User: The target is the HPt domain-containing protein from Duganella violaceicalia.

Target sequence: MQQSRAALLDLEELQDIYDDGALRVLLVQVRQHLTTDAASMHTEAASGAFADCTTTIHRLKSMLMFLSGERLRADFEDVEAALLNAPSAIATTLLRLQQQLDRFDAELAEALARLP

Starting minibinder: SKSKERRKLIIDIIDLIKFVFRLILLLIIRYSTPNNPEERPKVKTIAVKALHKLIRRINTLLARFKKKIKQ

All structures and effects here are predicted, and none is measured.

The first mutant has I46T and F65Y. Binder I46 rests against target I17 and Y18, while binder F65 makes no steady contact. Would the pair disrupt predicted binding?

Advisor: Yes, predicted binding is badly disrupted. T46 keeps target Y18 but loses I17, and Y65 stays unengaged. The smaller, polar threonine probably covers this hydrophobic patch poorly. Only improvements carry forward, so the start remains the working design.

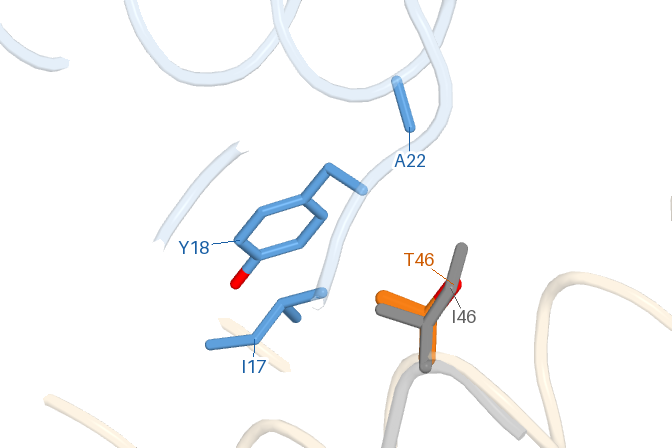
I46T beside target I17, Y18 and A22, with the old side chain gray, the new orange and target residues blue. Dashes in these pictures mark polar contacts in a single prediction; the text follows the consensus of the predictions, so the two can differ.

User: Binder I11 grazes target H58, and binder D12 touches target M65 and salt-bridges K61 and R73. True or false: I11V with D12N would boost predicted affinity.

Advisor: False; predicted affinity falls sharply. V11 has no steady contact, and N12 only brushes target K61. Losing the negative charge, and both bridges with it, is the likelier cause.

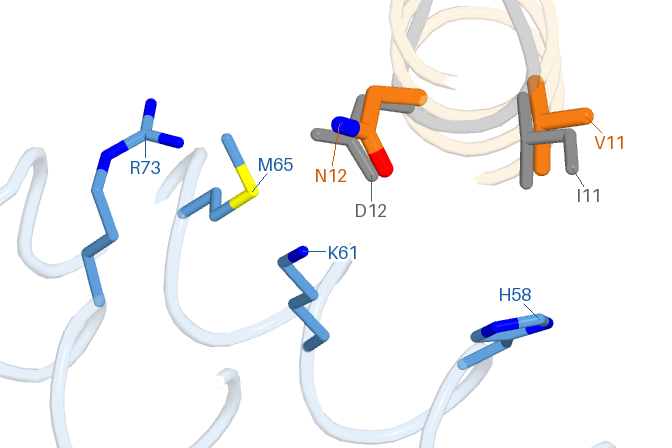
D12N and I11V with target H58, K61, M65 and R73.

User: Binder F19 lies against target S62, M63 and F66, and binder T60 against target E70. Would F19Y with T60G likely compromise the modelled hold?

Advisor: Unlikely; the modelled hold stays about the same. Y19 keeps all three partners, suggesting either ring fits, while G60 loses its contact. Neither mutation is kept.

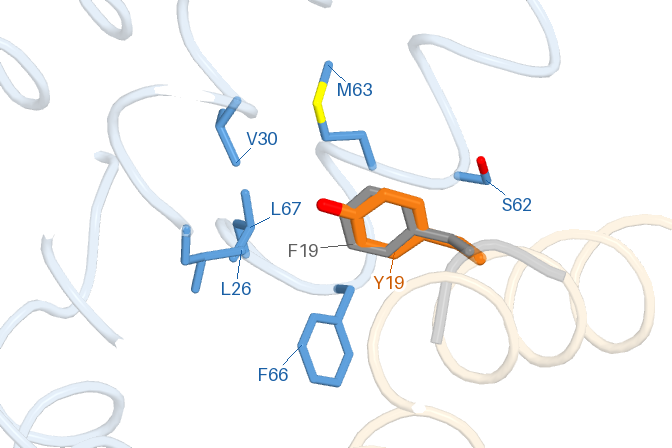
F19Y among target S62, M63 and F66.

User: Binder K4 has no steady partner, and binder L61 touches target M65. Would K4R with L61P disrupt predicted binding?

Advisor: Yes, predicted binding suffers greatly. R4 stays unengaged and P61 only grazes target E70, although binder K8 gains a bridge to target E77. Proline probably distorts the second helix as well as removing hydrophobic packing.

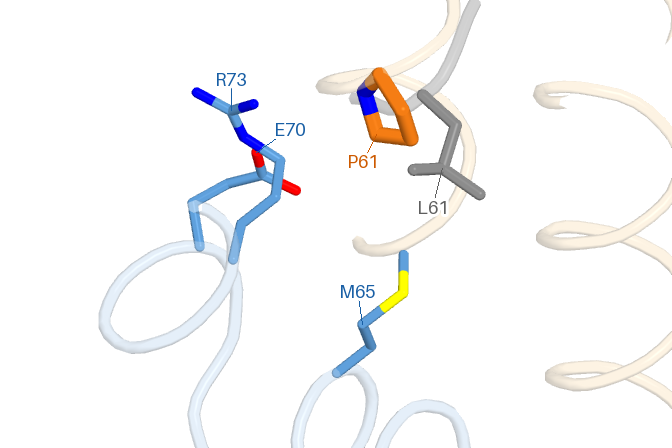
L61P near target M65, E70 and R73.

User: Binder D12 bridges target K61 and R73, and binder L27 touches target Y18. True or false: D12E with L27Y would boost predicted affinity.

Advisor: True, predicted affinity goes up, and both mutations join the working design. E12 keeps both bridges but leaves target M65. Y27 contacts target Y18, A22 and V25 and hydrogen-bonds to the target backbone at A22 and L26. That broader contact may explain the gain, though neither mutation is tested alone.

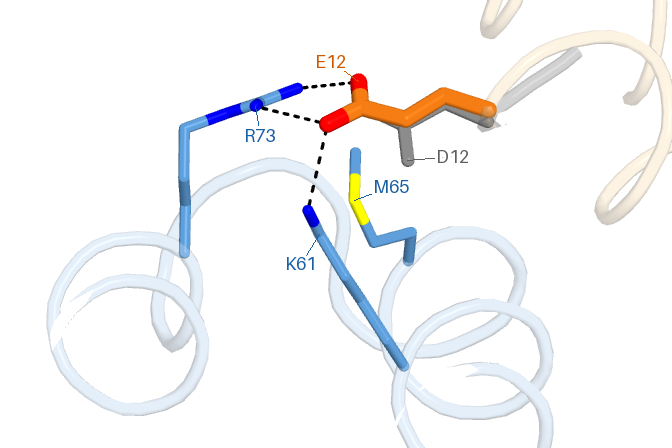
D12E with target K61, M65 and R73.

User: Binder R22 brushes target R59 and S62, and binder T60 touches target E70. Would R22S with T60R likely compromise the modelled hold?

Advisor: Yes, the modelled hold is severely compromised. The binder cannot be placed reliably, so there are no contacts to explain why.

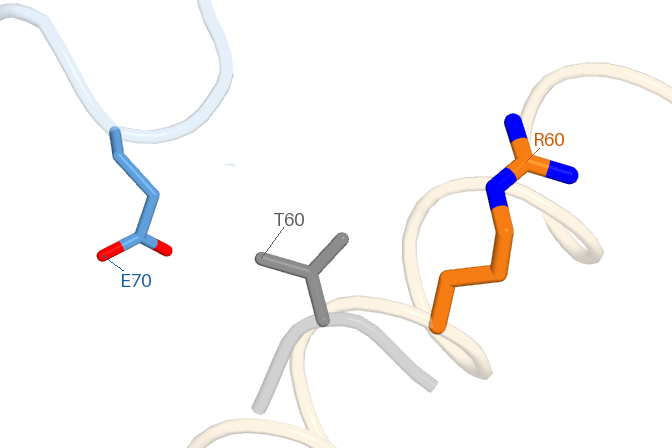
T60R near target E70, overlaid on the earlier pose.

User: Binder F19 now touches target M63 and F66. Binder K53 lies against target E13, I17 and F66, salt-bridging E13. Would F19Y with K53L disrupt predicted binding?

Advisor: No, predicted binding improves, and both enter the working design. Y19 adds target S62. L53 keeps its three neighbours, though both it and binder R57 lose bridges to target E13. Leucine plausibly suits the hydrophobic target I17 and F66, but tyrosine may contribute too.

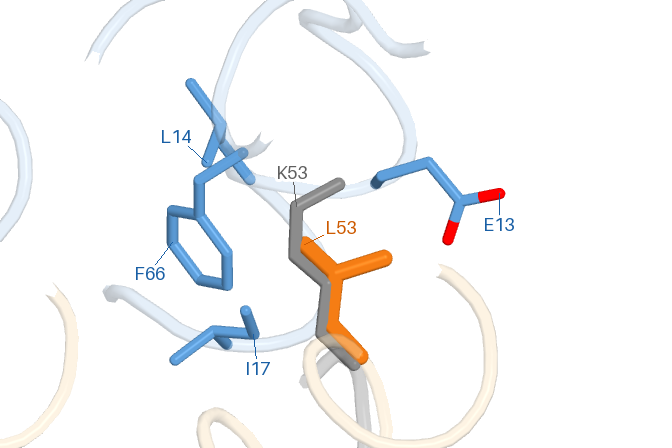
K53L against target E13, L14, I17 and F66.

User: Binder S32 has no steady contact, and binder T60 touches target E70. True or false: S32L with T60G would boost predicted affinity.

Advisor: False; predicted affinity drops steeply. Neither new residue engages the target. T60G is tolerated alongside F19Y, so the contacts do not readily explain a loss this large.

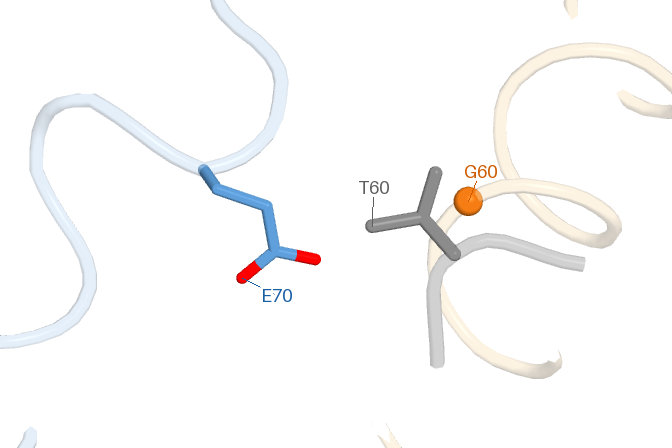
T60G beside target E70.

User: Binder A50 grazes target I17, Y18 and F66. Binder R64 bridges target E70 and E77 and leans on R73. Would A50L with R64H likely compromise the modelled hold?

Advisor: Unlikely; the modelled hold is about level, and the working design stands. L50 meets its three neighbours more fully, while H64 keeps only target R73. Added packing and less charge repulsion may offset the lost bridges.

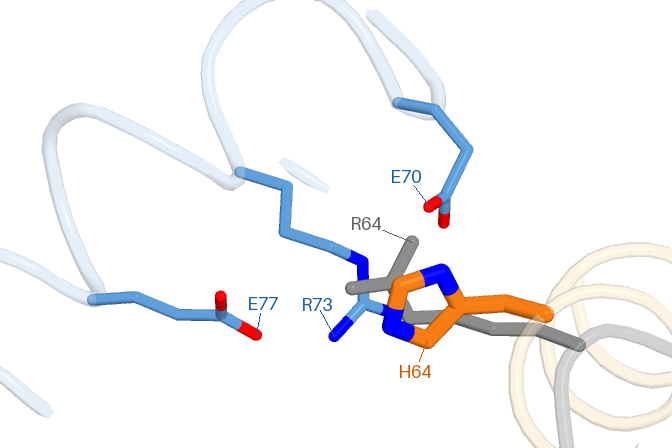
R64H with target E70, R73 and E77.

User: Binder R6 has no steady partner, and binder A50 makes those same light contacts. Would R6I with A50L disrupt predicted binding?

Advisor: No, predicted binding looks undisturbed, and neither is kept. L50 again meets target I17, Y18 and F66, I6 is unengaged, and binder K8 loses its bridge to target E77. Leucine seems to fit without clear benefit.

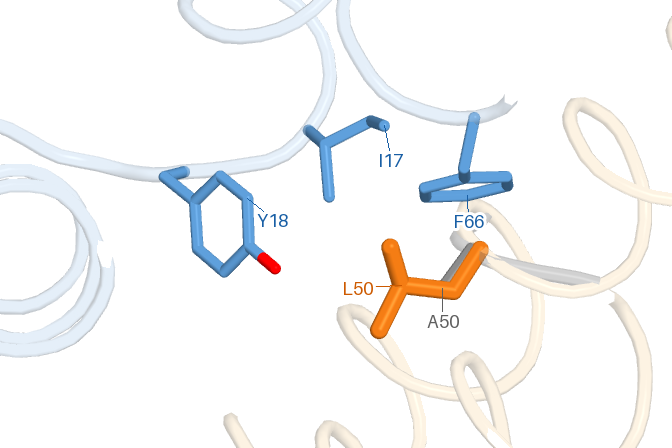
A50L against target I17, Y18 and F66.

User: Binder L26 touches target Q29. Binder R57 bridges target D10, hydrogen-bonds to the target backbone at M65 and F66, and rests on F66 and G69. True or false: L26S with R57D would boost predicted affinity.

Advisor: False; predicted affinity plunges, and no dependable pose emerges. Aspartate cannot donate arginine's hydrogen bonds and may repel target D10, while serine may also cost packing.

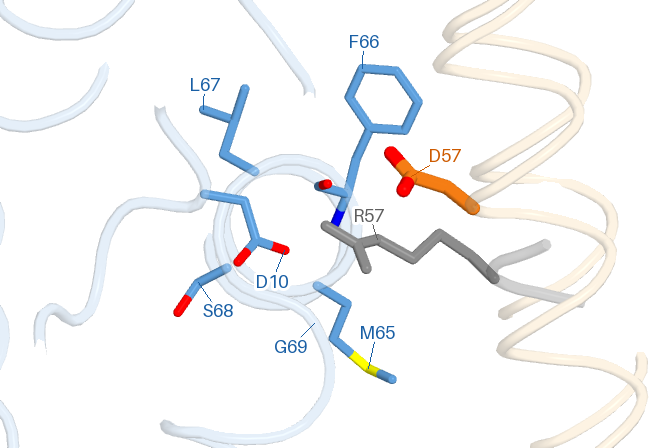
R57D overlaid on the earlier pose, near target D10, M65, F66 and G69.

User: Binder Y27 spans target Y18, A22, V25 and L26, and binder R57 has the network just described. Would Y27H with R57K likely compromise the modelled hold?

Advisor: Yes, the modelled hold weakens greatly. H27 loses target V25 and the bond to target L26. K57 bridges target D10 and E13 and keeps F66, but loses G69 and the M65 bond. Charge alone may not replace arginine's several hydrogen-bond donors, though either mutation could contribute.

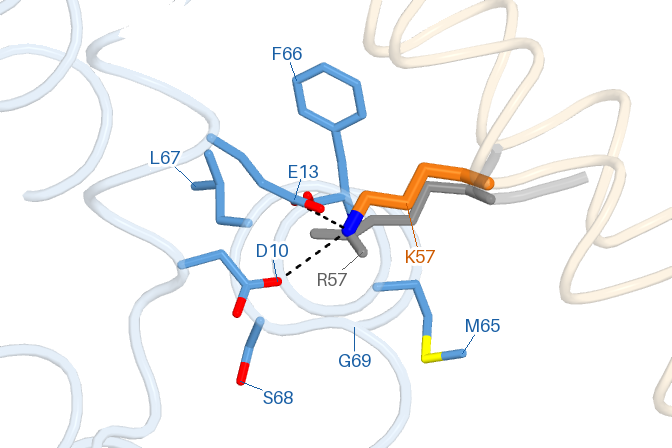
R57K with target D10, E13, M65, F66 and G69.

User: Binder L16 sits on target M65 and F66, and binder K42 bridges target D19. Would L16M with K42I disrupt predicted binding?

Advisor: Yes, predicted binding is heavily disrupted. M16 keeps both partners, I42 has none, and binder Y19 slips off target S62. The lost bridge may be responsible, or flexible methionine may fit less well.

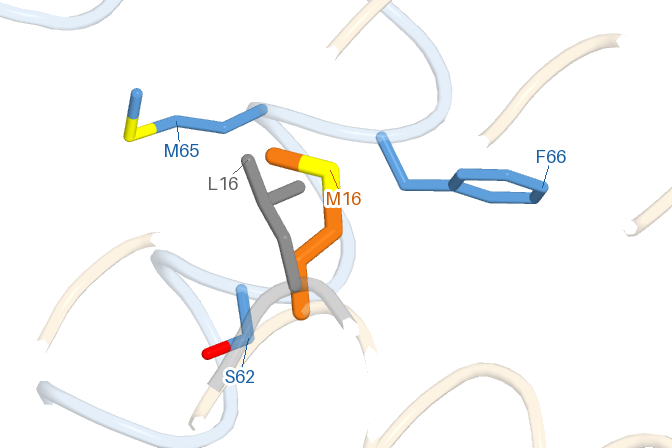
L16M beside target S62, M65 and F66.

User: Binder D15 brushes target H58 and S62, and binder T60 touches target E70. True or false: D15H with T60R would boost predicted affinity.

Advisor: False; predicted affinity goes down. H15 settles against target H58, and R60 bridges target E70 and bonds to the target backbone at M65 and S68. Binder K8 loses its bridge, but with so much gained, the contacts do not explain the decline.

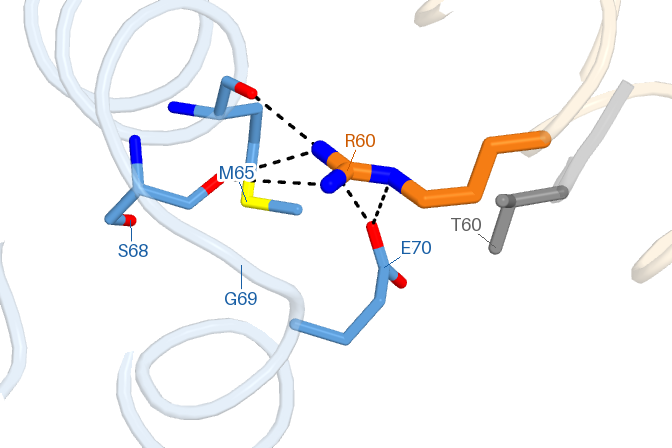
T60R with target M65, S68, G69 and E70.

User: Binder Y27 bonds to target A22 and L26, and binder R64 bridges target E70 and E77. Would Y27H with R64Y likely compromise the modelled hold?

Advisor: Unlikely; the modelled hold is much the same, and neither is kept. H27 again loses target V25 and L26, while Y64 rests on target R73 and hydrogen-bonds to E77. This suggests R57K drives the loss in the other Y27H mutant, unless Y64 compensates here.

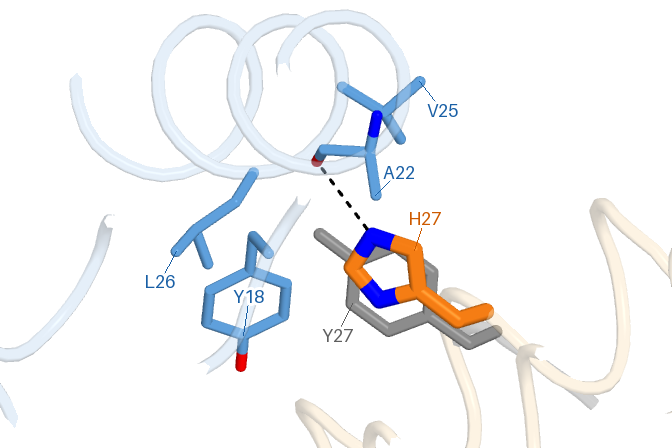
Y27H with target Y18, A22, V25 and L26.

User: Binder Y27 covers target Y18, A22 and V25, and binder R56 bridges target E13. Would Y27L with R56H disrupt predicted binding?

Advisor: Yes, predicted binding weakens. L27 touches only target Q29, which binder L26 loses, and H56 scarcely reaches target E13. Losing tyrosine's contacts and arginine's bridge could both matter.

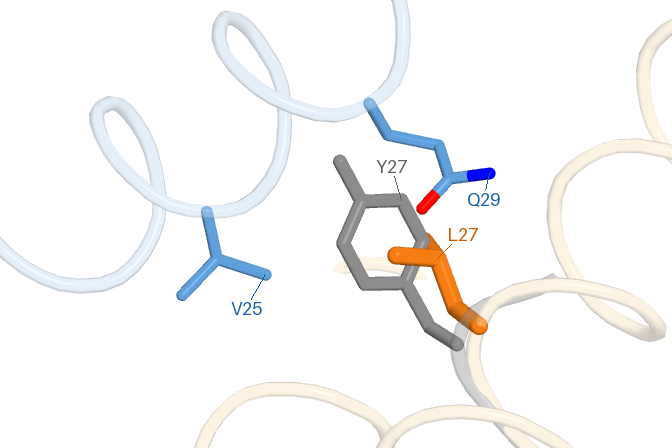
Y27L near target V25 and Q29, with the old binder overlaid on the new pose.

User: Binder A50 grazes target I17, Y18 and F66, and binder L53 contacts target E13, I17 and F66. True or false: A50Q with L53I would boost predicted affinity.

Advisor: False; predicted affinity falls a long way, with no trustworthy pose. Polar glutamine may be unwelcome on this hydrophobic patch, or isoleucine's branching near the backbone may spoil the fit.

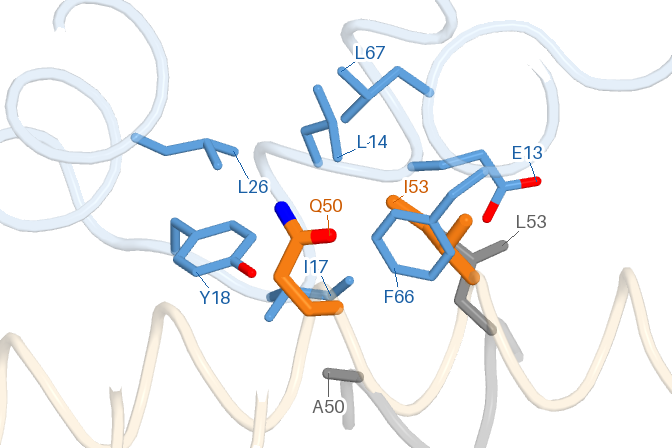
L53I and A50Q overlaid on the earlier pose, near target E13, I17, Y18 and F66.

User: Binder K8 bridges target E77 close to the positive R73, and binder P34, in a loop, has no steady partner. Would K8S with P34S likely compromise the modelled hold?

Advisor: Unlikely; the modelled hold hardly changes, and neither is kept. Neither serine engages the target, and binder R64 loses its bridge to target E70. These bridges appear dispensable, perhaps because nearby target R73 repels both basic residues.

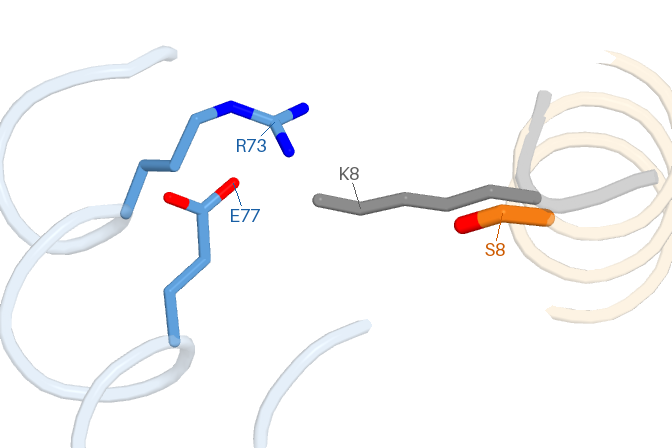
K8S near target R73 and E77.

User: Which design comes out best, and what does this target want?

Advisor: The working design with D12E, F19Y, L27Y and K53L is predicted to bind better than the start, with a confidently modelled interface.

Final sequence: SKSKERRKLIIEIIDLIKYVFRLILLYIIRYSTPNNPEERPKVKTIAVKALHLLIRRINTLLARFKKKIKQ

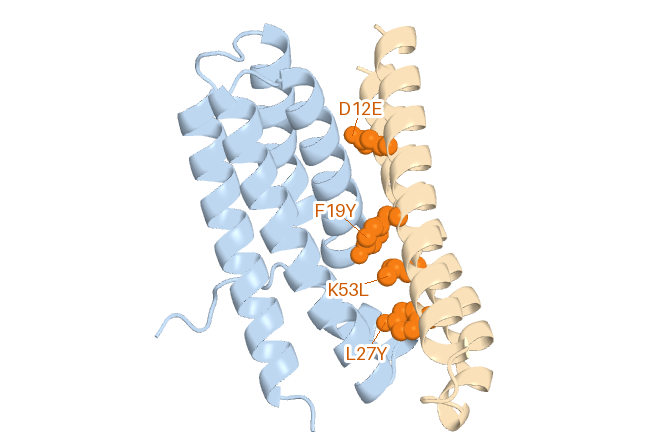
The final complex, with the target pale blue, the binder pale orange and the mutated side chains as orange spheres.

The predictions favor hydrophobic cover over target I17, Y18, M65 and F66, supplied by binder L16, V20, L23, I46, L53 and L61, with an aromatic ring at 19. At binder 27 they favor tyrosine, which combines packing with hydrogen bonds to the target backbone. Around this core, they favor an acid at binder 12 facing target K61 and R73, arginine at binder 57 for the target backbone at M65 and F66, and positive charges at binder 42 and 56 facing target D19 and E13.

Binder positions 8 and 64 look tolerant, and 50 accepts alanine or leucine. The predictions disfavor polar residues at binder 46 or 50, proline at 61, arginine at 60 and removal of the favored charges. Since every mutant carries two mutations, each single-position preference remains an inference.